Client: What surface does this antibody Fv cover?

Consultant: A helix, neighbouring strands and their loops on a putative pterin-4-alpha-carbinolamine dehydratase from Flavobacteriia. All structures and outcomes here are computed, with no experiment behind them.

Client: The target sequence is: MEKLTEVQIAEKLKALPHWTFADGYLVSTFQFNDFKECFSAMSRIAFECESHGHHPDWSNRYNRLLIKLITHDAKGVTQKDFDLAGSIEECMISKG

The starting binder is: VH: QVQLVQSGSELKKPGASVKVSCKASGYTFTDYDMNWVRQAPGQGLEWMGWIETGFGVTTYAQGFTGRFVFSLDTSVSTAYLQISSLKAEDTAVYYCARELFEKVGGGGLVRGMDVWGQGTTVTVSS VL: DIQMTQSPSTLSASVGDRVTITCRASQSIGYRLAWYQQKPGKAPKLLIYKASTLQSGVPSRFSGSGSGTEFTLTISSLQPDDFATYYCQQDIIFPSTFGQGTKLEIK

Numbering is sequential along each chain, with HC for heavy and LC for light. If you tried HC Phe101Tyr with LC Ile93Tyr, what outcome would you anticipate?

Consultant: A large predicted decline. HC Phe101 in CDR-H3 rests against target Thr29 and Arg64, and LC Ile93 in CDR-L3 against target Glu6, Ala10 and Phe21. The tyrosines may crowd these sites, but no reliable pose emerges to show how.

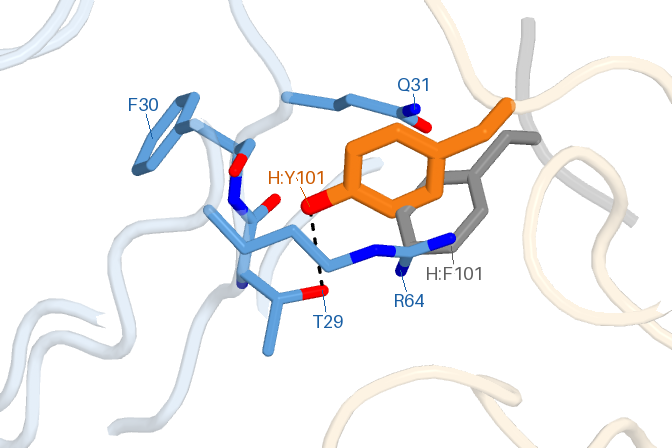
HC Phe101Tyr, old side chain gray and new orange, with target Thr29, Phe30, Gln31 and Arg64 in blue. Each close-up shows one of several predicted models, with close polar atoms joined by dashes; the discussion ignores those that don't recur across predictions.

Client: Does HC Gly106Ser with LC Ser28Thr bring stronger binding than the running best?

Consultant: No, predicted binding about matches it. In CDR-L1, threonine's extra methyl turns a glancing contact into packing against target Ala10 and Glu11. HC 106 stays marginal, and contacts with target Gln31 and Thr20 disappear elsewhere.

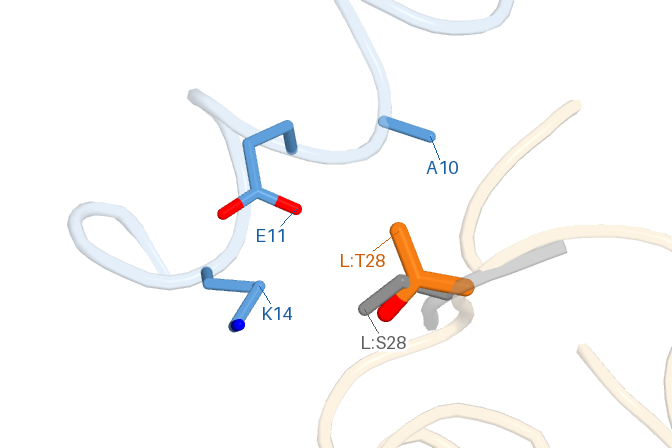
LC Ser28Thr near target Ala10, Glu11 and Lys14.

Client: What verdict would you give LC Asp91Gln with LC Phe94Lys?

Consultant: Favourable; predicted binding goes up, and both carry forward. Both positions loosen their hold on target Thr20, while LC Lys94 keeps the backbone bond to target Phe21 and packing on Ala22. CDR-L1 gains hydrogen bonds to target Lys14 and Leu16. A more positive loop may suit nearby target Asp23, though neither mutation is isolated.

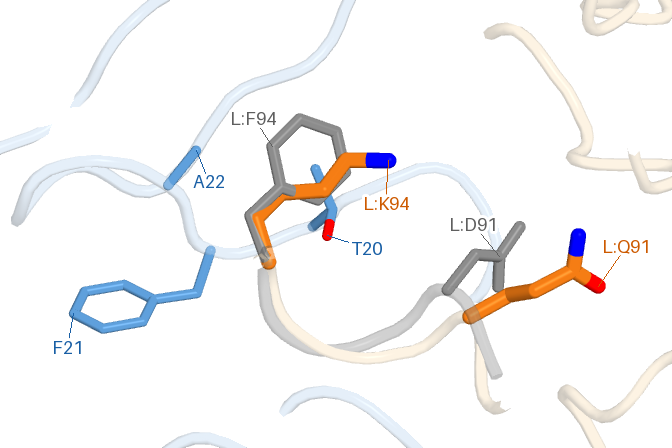
LC Asp91Gln and Phe94Lys beside target Thr20, Phe21 and Ala22.

Client: What would you anticipate from HC Gly108Leu?

Consultant: A predicted improvement, which joins the running best. The backbone bond to target Thr29 remains, and leucine adds packing on target Thr29 and Gln31. It probably covers strand surface that glycine leaves bare.

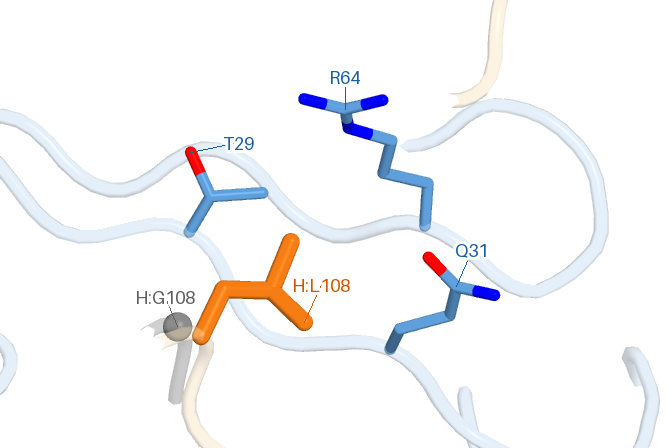
HC Gly108Leu with target Thr29, Gln31 and Arg64.

Client: Does HC Phe55Asn strengthen binding?

Consultant: No, predicted binding weakens greatly, leaving no dependable pose. This CDR-H2 ring lies across target Ser59, Asn60, Arg61, Arg64 and Leu66. A small polar amide probably cannot replace so broad a contact.

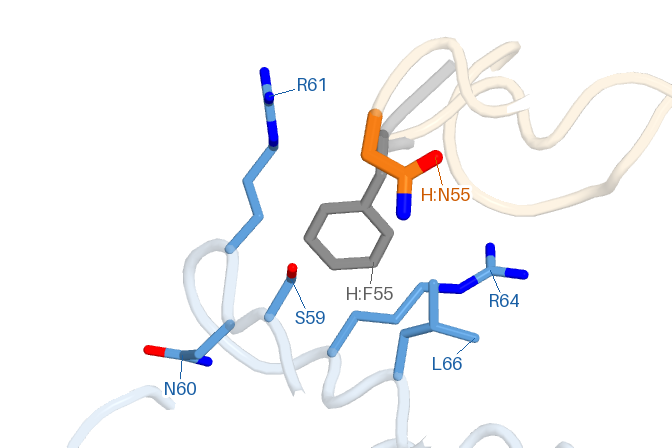
HC Phe55Asn laid onto the earlier pose, with target Ser59, Asn60, Arg61, Arg64 and Leu66.

Client: And your verdict on HC Phe55Gln with LC Ile93Asn?

Consultant: Very unfavourable; predicted binding plunges and the pose is uncertain. Amides replace both that ring and the isoleucine against target Ala10 and Phe21. Losing the ring could suffice, judging by HC Phe55Asn.

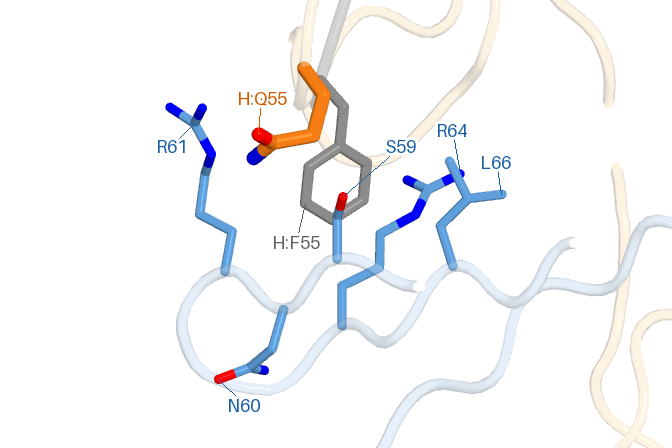
HC Phe55Gln laid onto the earlier pose, with target Ser59, Asn60, Arg61, Arg64 and Leu66.

Client: If you tried LC Ser28Arg, what would you expect?

Consultant: A predicted decline. Serine hydrogen-bonds to target Lys14. Arginine forms a salt bridge with target Glu11 instead, but brings positive charge close to that lysine. The repulsion and lost bond apparently outweigh the gain.

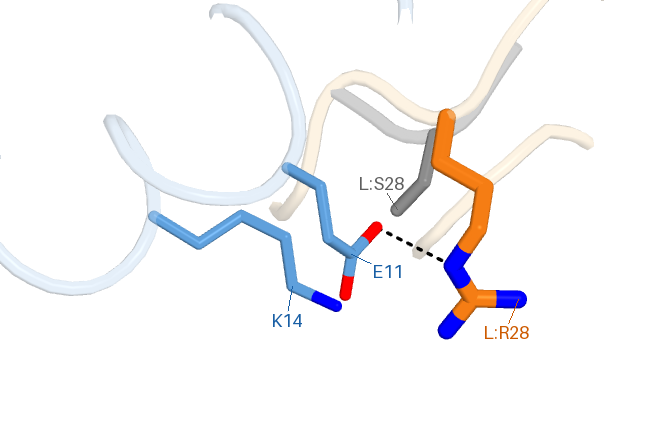
LC Ser28Arg with target Glu11 and Lys14.

Client: Does HC Gly106Val with HC Leu108Gly beat the running best?

Consultant: No, predicted binding weakens. The backbone bonds from these positions to target Gln31 and Thr29 vanish, along with leucine's packing. HC Val104 shifts from target His18 to Phe30 and Met92, suggesting a rearranged loop. The reversion removes an earlier gain, so valine's own share is unclear.

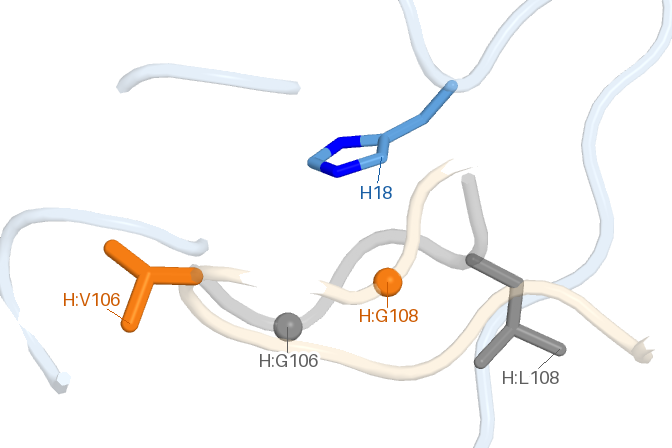
HC Gly106Val and Leu108Gly near target His18, with the old binder laid onto the new pose.

Client: How would you judge HC Asp33Asn with LC Arg32Thr?

Consultant: Very unfavourable; predicted binding drops, and no convincing pose forms. HC Asp33 in CDR-H1 loses the charge that pairs with target Arg64. Threonine seems too short to replace LC Arg32's hydrogen bonds to the backbone of target Leu13, Leu16 and Trp19. Either loss could be responsible.

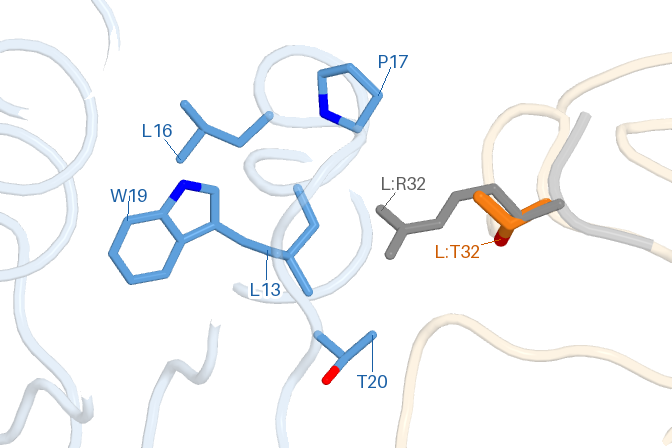
LC Arg32Thr with target Leu13, Leu16, Pro17, Trp19 and Thr20.

Client: What outcome would you anticipate for HC Glu52Ile with HC Thr53Val?

Consultant: A predicted improvement, and both are kept. HC Glu52's salt bridge to target Arg64 goes, but HC Asp31 forms one instead. HC Ile52 only grazes target Val27, Thr29 and Leu66, and HC 53 makes no lasting contact before or after. HC Phe55 now also reaches target Leu65, so a less polar loop may settle better here.

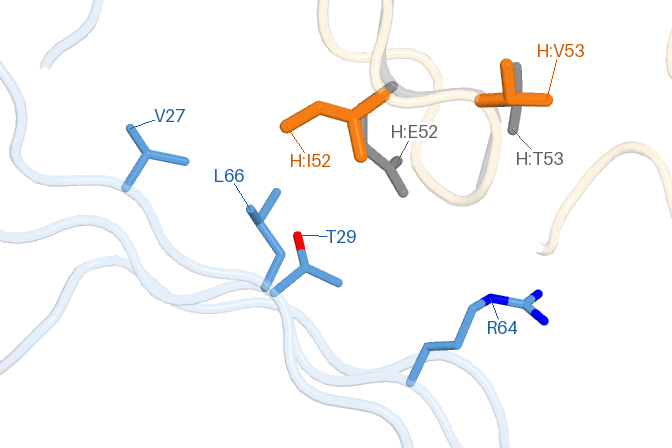
HC Glu52Ile and Thr53Val near target Val27, Thr29, Arg64 and Leu66.

Client: Does LC Arg32Leu with LC Ile93Glu give stronger binding?

Consultant: No, predicted binding is far weaker. Leucine's side chain cannot donate arginine's hydrogen bonds and merely brushes target Pro17. Glutamate gives up packing on target Ala10 and Phe21 and puts negative charge beside target Glu6. Both plausibly hurt.

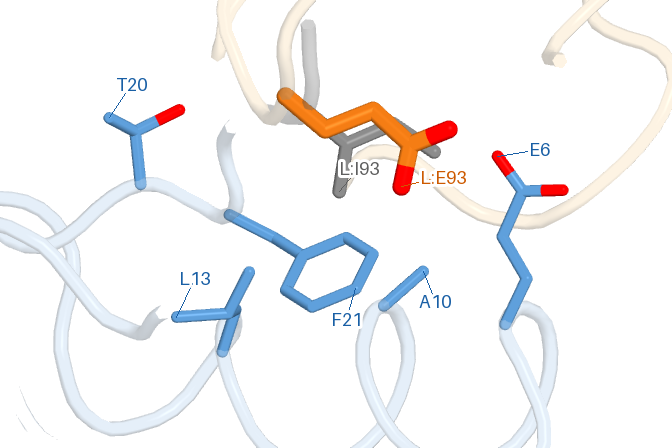
LC Ile93Glu with target Glu6, Ala10, Leu13, Thr20 and Phe21.

Client: What is your verdict on HC Thr58Tyr?

Consultant: Neutral; predicted binding is flat. Both residues only skim target Asp23, so the ring seems to find little to grip at this edge.

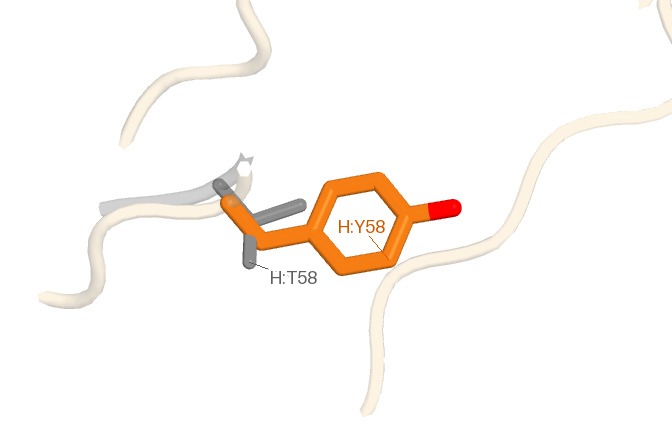
HC Thr58Tyr, with no target residue close enough to be drawn.

Client: What would you expect from HC Trp50His with HC Phe55Tyr?

Consultant: A predicted decline. Histidine loses tryptophan's faint contact with target Thr20 and Ala22. Tyrosine hydrogen-bonds to the backbone of target Arg64 and Leu66, but packs less widely, dropping Asn60 and Leu65. Those bonds may not repay burying a hydroxyl, although histidine could also be the cause.

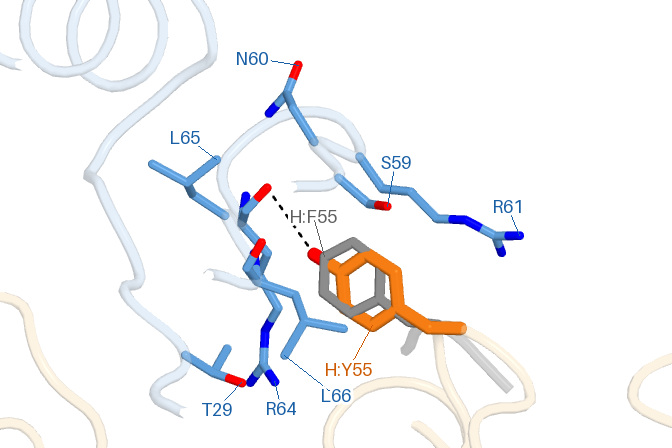
HC Phe55Tyr with target Thr29, Ser59, Asn60, Arg61, Arg64, Leu65 and Leu66.

Client: Does LC Gln27Met improve on the running best?

Consultant: No, predicted binding is about level. Methionine extends this CDR-L1 contact from target Val7 to Glu6 and Ala10. The contacts don't explain why that brings no gain.

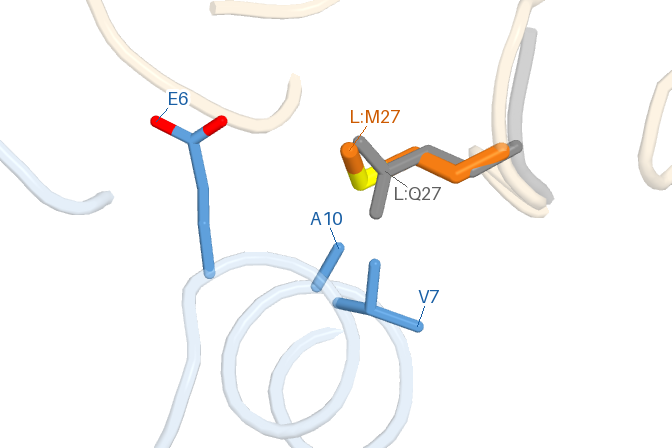
LC Gln27Met with target Glu6, Val7 and Ala10.

Client: And what verdict for LC Gln27Asp?

Consultant: Neutral; predicted binding holds steady. Aspartate rests on target Val7 as glutamine does, suggesting a tolerant position.

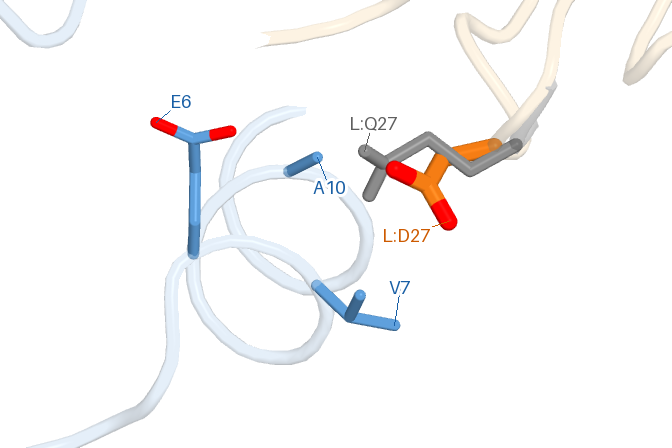
LC Gln27Asp with target Glu6, Val7 and Ala10.

Client: Which design is best overall?

Consultant: The one combining LC Asp91Gln and Phe94Lys with HC Gly108Leu, Glu52Ile and Thr53Val. Its modelled interface is confident, and its predicted binding far exceeds the start's. Its sequence is: VH: QVQLVQSGSELKKPGASVKVSCKASGYTFTDYDMNWVRQAPGQGLEWMGWIIVGFGVTTYAQGFTGRFVFSLDTSVSTAYLQISSLKAEDTAVYYCARELFEKVGGGLLVRGMDVWGQGTTVTVSS VL: DIQMTQSPSTLSASVGDRVTITCRASQSIGYRLAWYQQKPGKAPKLLIYKASTLQSGVPSRFSGSGSGTEFTLTISSLQPDDFATYYCQQQIIKPSTFGQGTKLEIK

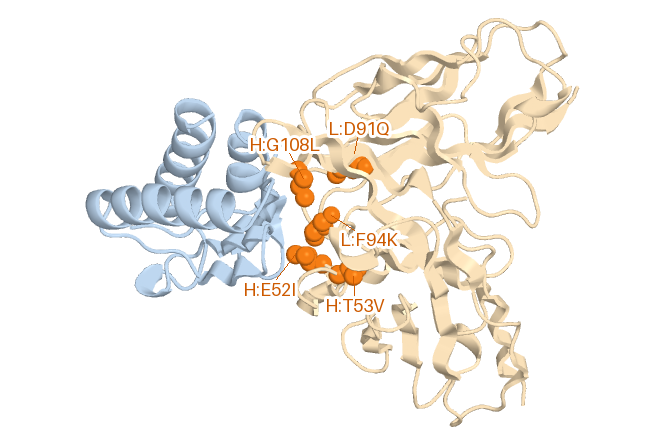
The whole final complex, target pale blue and binder pale orange, with side chains that differ from the start as orange spheres.

Client: What does this target want from a binder?

Consultant: The predictions favor phenylalanine at HC 55, spread over the target strands from Ser59 to Leu66, and an acidic partner for target Arg64, here HC Asp31. They favor leucine at HC 108 against target Thr29, within a loop that bonds backbone to backbone with that strand. A small hydroxyl suits LC 28 beside target Lys14. Arginine at LC 32, bonding to the target backbone, and isoleucine at LC 93, against target Ala10 and Phe21, also look important, though the evidence comes from paired mutations.

They disfavor amides at HC 55, positive charge beside target Lys14 and probably negative charge at LC 93 beside target Glu6. LC 27 and HC 58 appear to leave room for variation.